Designing a nanobody against a plasmid stabilization system protein

The target, a plasmid stabilization system protein from unclassified Bacteroidales: MVVNWTDDSKRALRAISSYYHHVAGRETANKLVADIRRSVQRLERSPRMAPIDLLLEGLPERYRSLVVKKNFKVIYYIDEQEDCVYIIYVWDFRQDPKKLIGILNDWE

The starting nanobody: QLQLVESGGGLVQAGGSMRLSCAASGTISAFAMGWHRQAPGKQRELVAKIIAGHIYLDDSVKGRFTISRDNTKNTVYLQMNSLKVEDTAVYYCAALTFRKGRRIYWGQGTQVTVSS

Residues are numbered sequentially along each chain, not by an antibody scheme. Nothing here is measured: all structures and outcomes are computed predictions.

In the starting model, the target's Trp107 lies among binder Ala32, His36, Lys49, Ala94, Leu96 and Ile104. The binder's CDR2 loop meets target Leu59, Ile101 and Asn105. Its CDR3 reaches the target's hydrophobic Ile88 and Leu104 and its acidic Asp8, Asp79 and Glu82. Each round changes the working design, meaning the best binder so far.

1. Relative to the starting design, H54V with L96Y is predicted to bind far worse. Originally, binder His54 in CDR2 rests on target Ile101, and binder Leu96 in CDR3 on target Asn105 and Trp107. The variant cannot be placed reliably, so its contacts are unknown. Tyrosine may crowd the tryptophan, but either change could be responsible. Both are dropped.

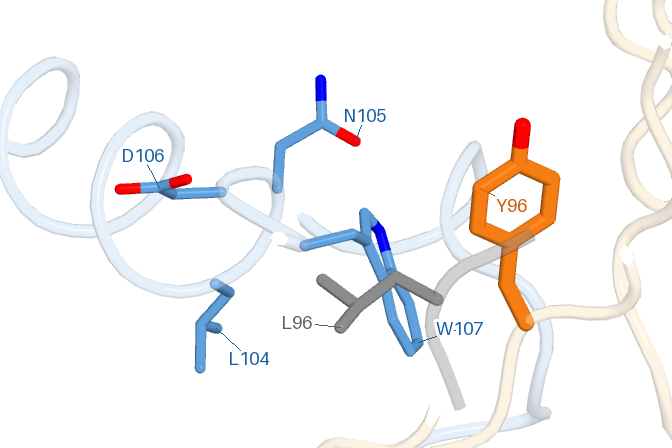
L96Y, with the old side chain gray, the new one orange, and target Leu104, Asn105, Asp106 and Trp107 blue. These views use one predicted model apiece and draw its polar contacts as dashes; the text follows the consensus of the predictions, so the two can differ.

2. The binder with I51S is expected to bind far less avidly than the working design. Its CDR2 residue Ile51 lies against target Asn105, and with serine there no dependable complex emerges. Since this change comes alone, the position appears to need more nonpolar bulk than serine offers. Isoleucine stays.

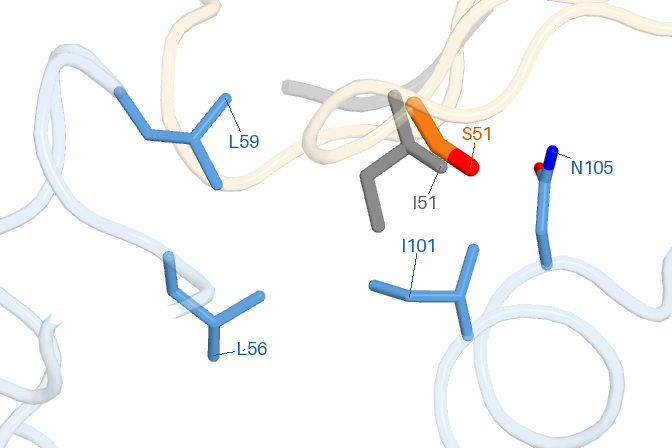
I51S, laid onto the earlier pose, with target Leu56, Leu59, Ile101 and Asn105.

3. Next is G34M with R102W, predicted to be far looser than the working design. Binder Gly34 in CDR1 grazes target Trp107. Binder Arg102 in CDR3 forms a salt bridge with target Asp8 and hydrogen-bonds to the target backbone at Ile103, Leu104 and Asp106. Tryptophan lacks arginine's charge and fan of donors, which may explain the loss, though the variant's position is uncertain and methionine could also interfere. Neither is kept.

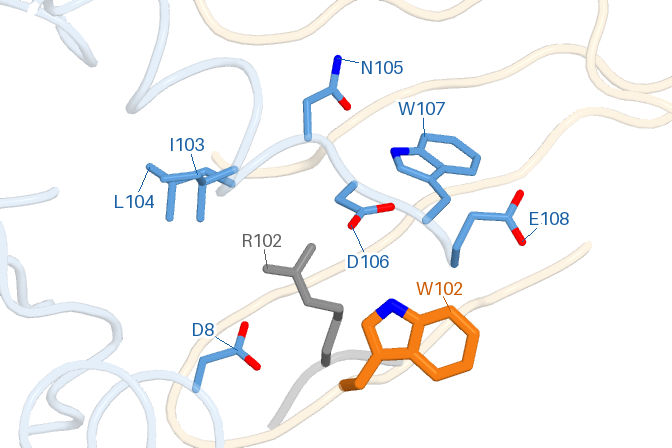
R102W, laid onto the earlier pose, with target Asp8 and Ile103 through Glu108.

4. Compared with the working design, A32S, I51L and R99H together are predicted to bind better. In CDR1, Ser32 keeps alanine's contact with target Trp107 and adds hydrogen bonds to it and to target Asn105. Binder Leu51 still meets that asparagine and also reaches target Leu59. In CDR3, His99 gives up arginine's salt bridge to target Asp79 and settles against target Glu61 and Tyr77, hydrogen-bonding to the latter through its own backbone. Binder Lys100 takes over the freed aspartate, while binder Phe31 leaves target Leu56, Leu59 and Tyr63. The gains plausibly outweigh that lost packing, but no single change can be credited. All three carry forward.

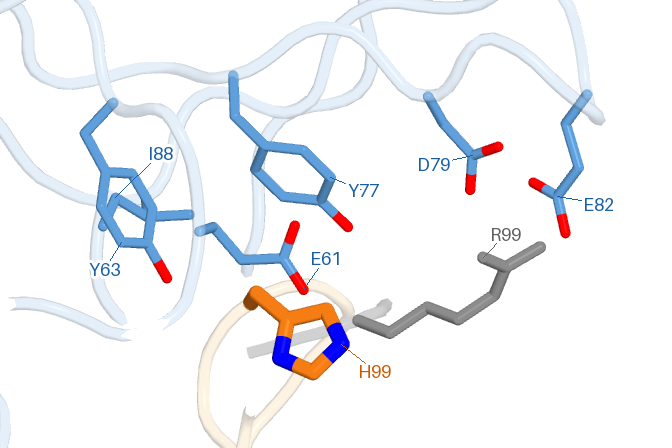
R99H with target Glu61, Tyr77, Asp79 and Glu82.

5. With S29T, L96D and H99Q, the binder is expected to hold the target far less avidly than the working design. Beforehand, binder Ser29 in CDR1 only brushes target Pro60, whereas binder Leu96 and His99 lie against aromatic rings. No trustworthy arrangement is found afterward. Burying aspartate's charge beside target Trp107 is one possible cost. The set is discarded.

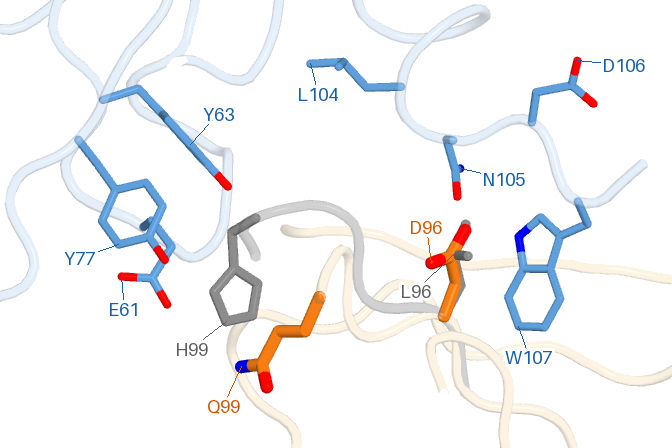
H99Q and L96D, laid onto the earlier pose, with target Glu61, Tyr77, Asn105 and Trp107.

6. Now come F31M, S32R and H99F, computed to be far looser than the working design. Binder Phe31 has no steady partner to lose, but arginine may be too large for the spot where binder Ser32 bonds to target Asn105 and Trp107. Phenylalanine also removes histidine's polarity beside target Glu61. Without a reliable complex these remain guesses, and the working design stands.

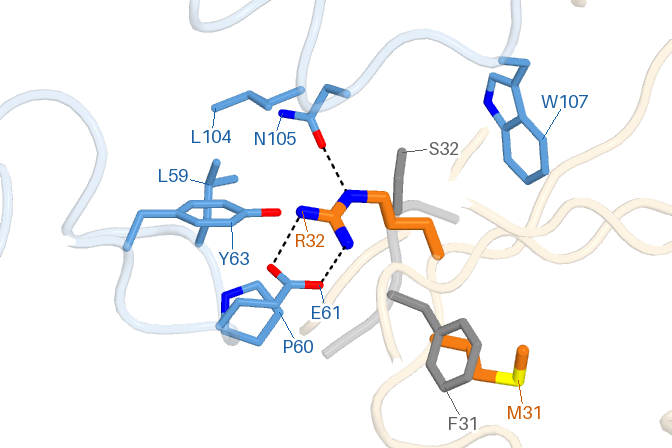
S32R and F31M with target Leu59, Tyr63, Asn105 and Trp107.

7. Relative to the working design, F98I is predicted to bind worse. Binder Phe98 in CDR3 sits against target Ile88 and Leu104. Isoleucine meets target Leu59 instead, and binder His99 loses its backbone hydrogen bond to target Tyr77. Hydrophobicity alone seems insufficient, perhaps because the flat ring spans a gap that a shorter, branched chain cannot. Phenylalanine stays.

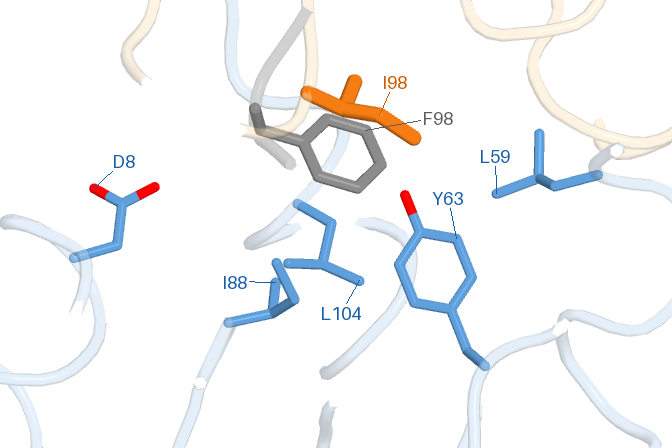
F98I with target Leu59, Ile88 and Leu104.

8. The binder with S29G, A95P and F98R is expected to bind far less avidly than the working design. Binder Ser29 and Ala95 only skim target Pro60 and Trp107, respectively, but glycine and proline can alter backbone shape. Arginine, meanwhile, brings charge to the hydrophobic patch under binder Phe98. The variant's placement is unresolved, the causes cannot be separated, and none is retained.

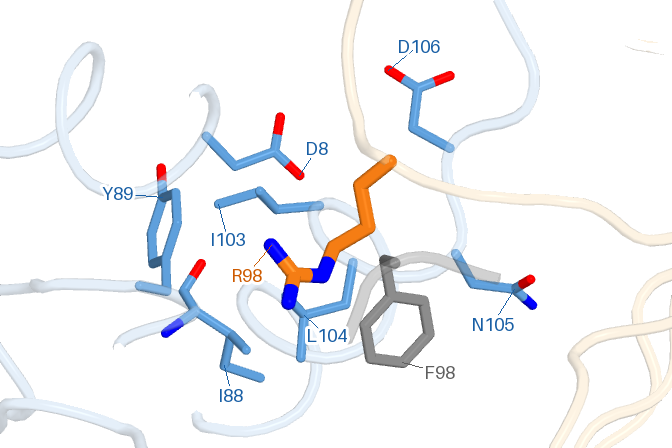
F98R, laid onto the earlier pose, with target Asp8, Ile88 and Leu104.

9. Consider K100N, modelled as looser than the working design. Binder Lys100 in CDR3 forms salt bridges with target Asp79 and Glu82 and lies along target Tyr86. The shorter, neutral asparagine scarcely reaches target Thr6 and Tyr86, and binder Leu51 and His99 also lose contacts. New CDR1 contacts with target Arg62 and Tyr63 apparently fail to compensate. The acidic patch seems to suit lysine, which stays.

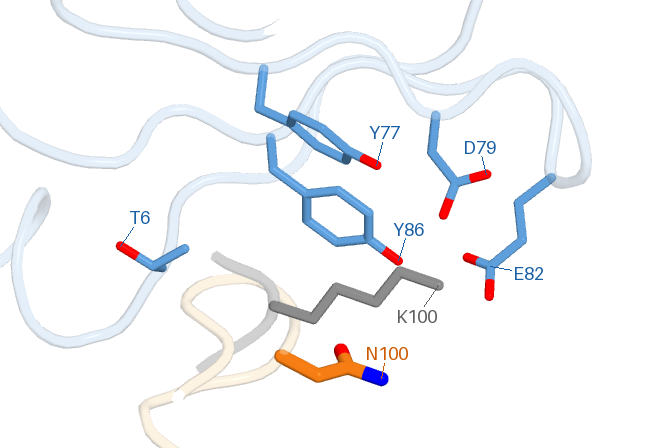
K100N with target Thr6, Asp79, Glu82 and Tyr86.

10. Against the working design, F98K is predicted to bind far worse. The lysine keeps phenylalanine's contact with target Leu104, loses target Ile88, and gains a salt bridge to target Asp8 and a hydrogen bond to the backbone of target Ile103. Binder Arg102 loses those very interactions, and binder His99 loses its bond to target Tyr77. A new salt bridge may add little when it is taken from a neighbor. The change is dropped.

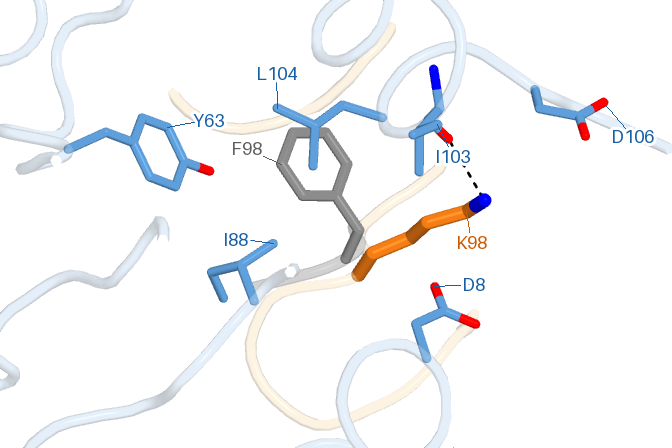
F98K with target Asp8, Ile88, Ile103 and Leu104.

11. With L96I and H99A, the binder is expected to bind far less avidly than the working design. Isoleucine branches nearer the backbone than leucine and may fit differently against target Asn105 and Trp107. Alanine removes the ring that meets target Glu61 and Tyr77. No credible complex is available to distinguish these effects, and both changes are set aside.

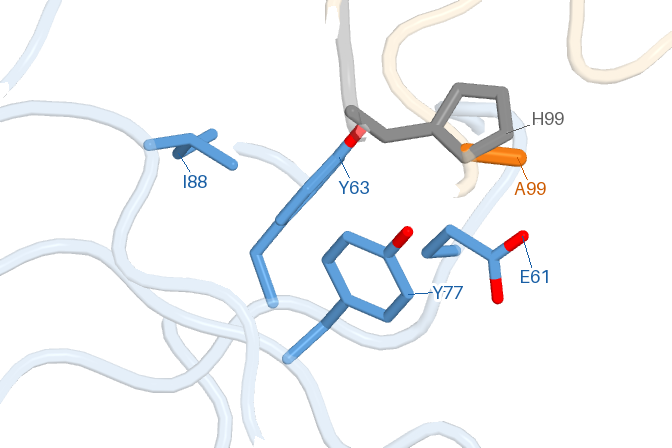
H99A with target Glu61, Tyr63, Tyr77 and Ile88.

12. Next are K49S, L51M and R102Q, predicted to be far looser than the working design. Binder Lys49 in CDR2 hydrogen-bonds to the backbone of target Asn105, which serine may be too short to reach. Methionine replaces the leucine against target Leu59, and glutamine cannot reproduce arginine's salt bridge to target Asp8. Any of these could matter, as the new geometry is uncertain. None carries forward.

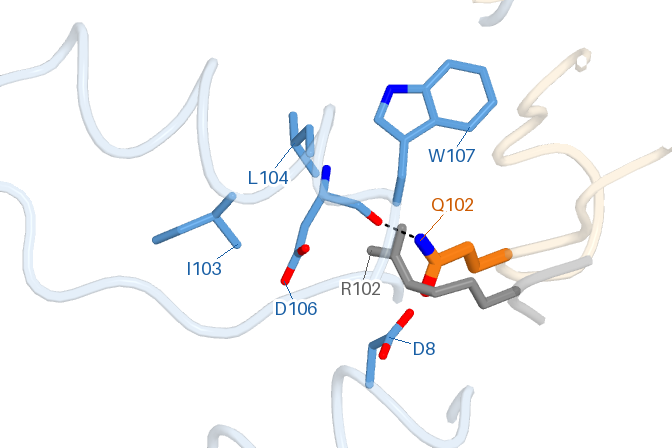
R102Q with target Asp8, Ile103, Leu104 and Asp106.

13. Relative to the working design, G34Y with H54I is computed to bind far worse. Tyrosine adds a large ring where binder Gly34 just touches target Trp107, and isoleucine removes the ring resting on target Ile101. Crowding and poorer packing are both plausible, but the variant finds no convincing position. Neither change is kept.

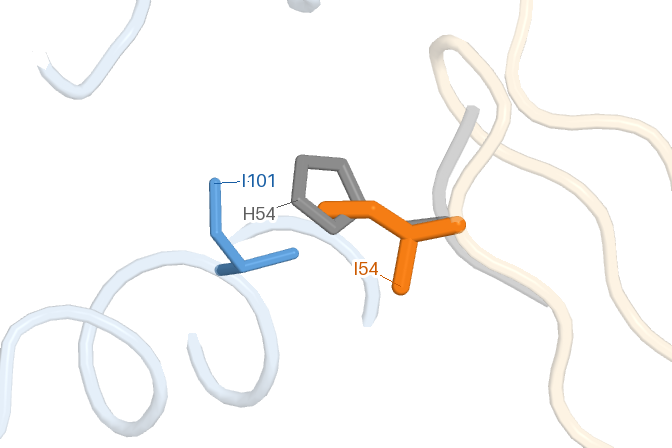
H54I, laid onto the earlier pose, with target Ile101.

14. The binder with G101S is expected to bind more avidly than the working design. Its CDR3 residue Gly101 grazes target Thr6, while serine has no consistent target partner. Elsewhere, binder His54 gains a hydrogen bond to the backbone of target Leu55, and binder Arg102 loses its bond to target Ile103. These contacts do not clearly explain the gain; replacing a flexible glycine may steady the loop. G101S joins the working design.

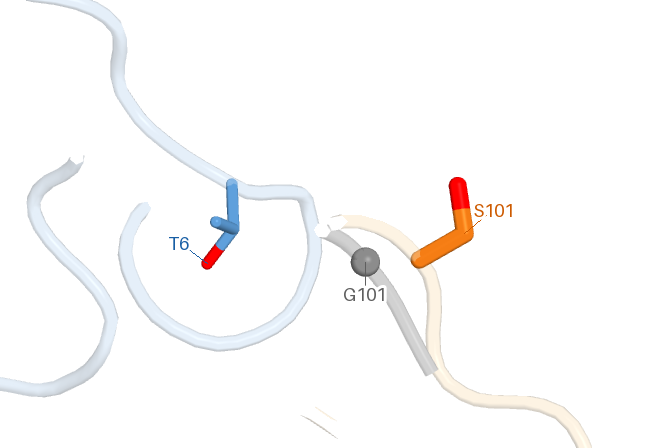
G101S with target Thr6.

15. Now take L96E, K100R and R102K, modelled as far looser than the working design. Glutamate puts a charge where leucine meets target Trp107. The other changes preserve positive charge but alter the reach and bonding geometry offered to target Asp79, Glu82 and Asp8. With no reliable complex, the glutamate is a suspect but the conservative swaps are not cleared. All are dropped.

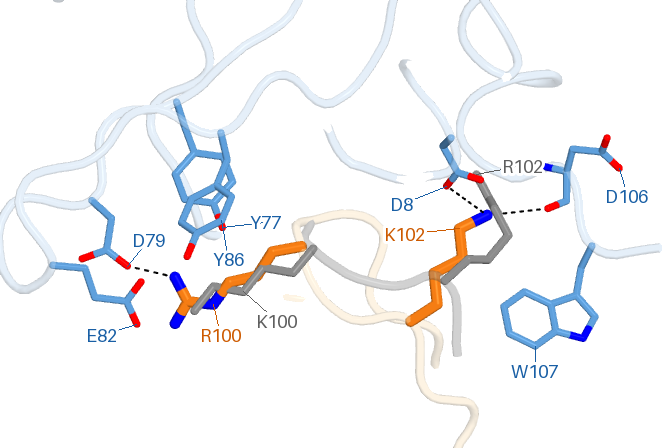
K100R and R102K with target Asp8, Asp79, Glu82, Tyr86 and Asp106.

16. Compared with the working design, K49L, L96F and H99M are predicted to bind far worse. Leucine cannot make lysine's side-chain hydrogen bond to target Asn105, phenylalanine adds bulk beside target Trp107, and methionine replaces the ring against target Tyr77. The binder's orientation becomes doubtful, so individual effects are unknown. The working design stands.

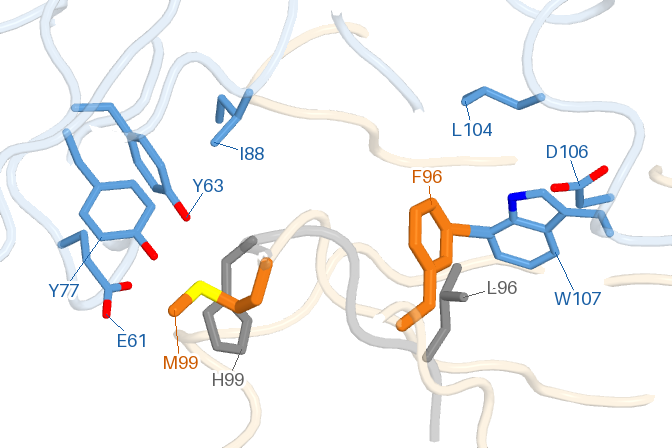
H99M and L96F with target Glu61, Tyr77, Leu104 and Trp107.

17. With S32T, M33E and F98D, the binder is expected to bind far less avidly than the working design. Binder Thr32 hydrogen-bonds to target Trp107 but lacks serine's bond to target Asn105. CDR1 position 33 only brushes the tryptophan, before and after. Binder Asp98 keeps target Ile88 but loses target Leu104. Binder Phe31 gains packing, while binder Ala30, His54 and Leu96 lose contacts. Charge on a hydrophobic patch is a likely cost, though it is not isolated here. None is retained.

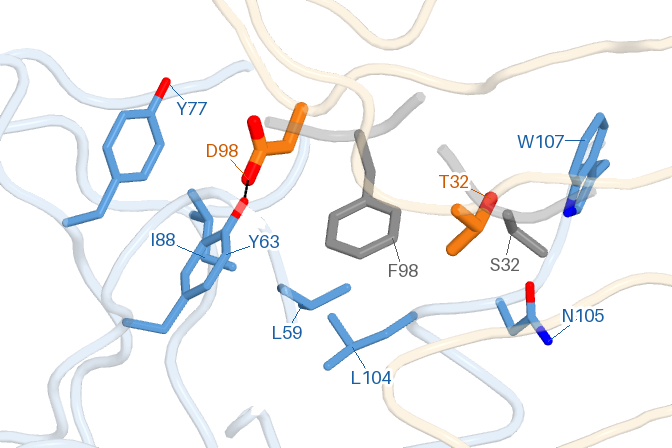
F98D and S32T with target Ile88, Leu104, Asn105 and Trp107.

18. Consider G53K with H54Y, predicted to be tighter than the working design. In CDR2, Lys53 lightly touches target Leu54, where glycine has no steady contact. Binder Tyr54 repeats histidine's interactions, resting on target Leu55 and Ile101 and hydrogen-bonding to the former's backbone. The larger ring may cover this hydrophobic surface better, but the contacts hardly differ and either change could contribute. Both carry forward.

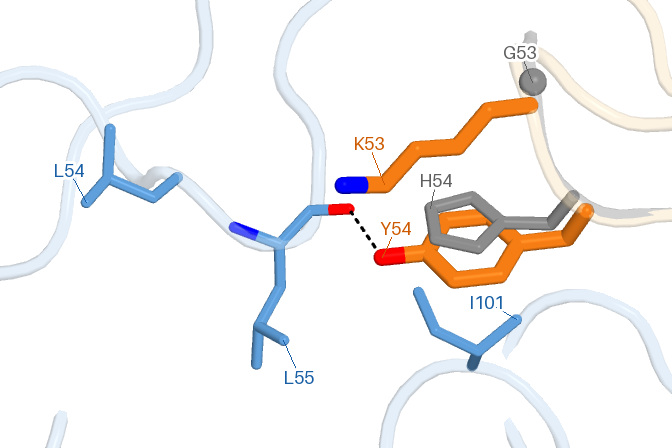
H54Y and G53K with target Leu54, Leu55 and Ile101.

19. Relative to the working design, S32R with F98D is predicted to bind far worse. Arginine replaces the small serine bonded to target Asn105 and Trp107, and aspartate replaces the ring on target Ile88 and Leu104. Crowding and buried charge are reasonable guesses, but no well-defined complex is there to check them. Both are discarded.

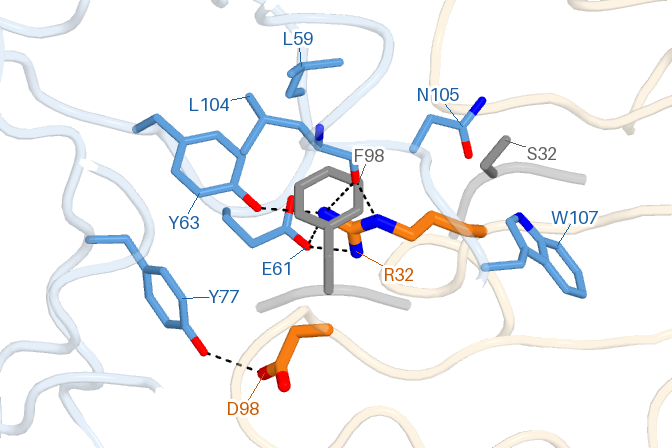
S32R and F98D with target Tyr63, Leu104, Asn105 and Trp107.

The best design is the one from round 18, carrying A32S, I51L, G53K, H54Y, R99H and G101S. Its interface is modelled with confidence, and it is predicted to bind far better than the start.

Its sequence: QLQLVESGGGLVQAGGSMRLSCAASGTISAFSMGWHRQAPGKQRELVAKILAKYIYLDDSVKGRFTISRDNTKNTVYLQMNSLKVEDTAVYYCAALTFHKSRRIYWGQGTQVTVSS

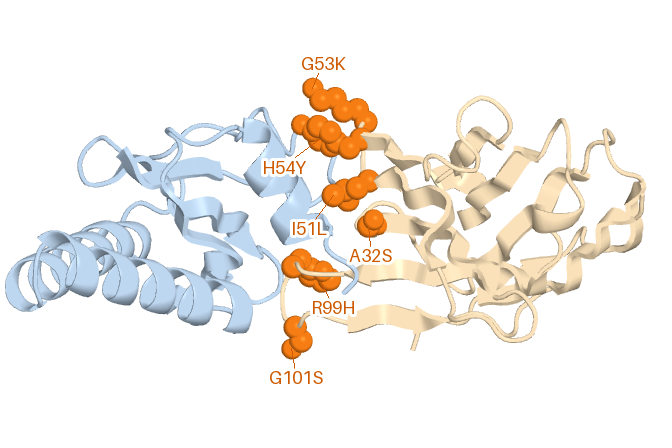
The final complex, with the target pale blue, the binder pale orange, and side chains that differ from the start as orange spheres.

The predictions favor a close fit around target Asn105 and Trp107. In the best design, the binder supplies it with a small hydrogen-bonding Ser32, a long Lys49 reaching the backbone, and aliphatic Leu51 and Leu96, supported by His36, Ala94 and Ile104. Nearby, a ring at binder position 54 covers target Leu55 and Ile101.

In CDR3, they favor binder Phe98 on target Ile88 and Leu104, binder His99 against target Tyr77, and serine over glycine at 101. Positive charge is favored at binder Lys100, facing target Asp79 and Glu82, and at binder Arg102, linking target Asp8 and the nearby target backbone.

The clearest predicted penalties, each from a lone change, come from serine at binder position 51, isoleucine or lysine at 98, and asparagine at 100. Bulk at 32 or 34 and replacements of binder Lys49, Leu96 or Arg102 also look unfavorable, but that evidence comes only from combined changes.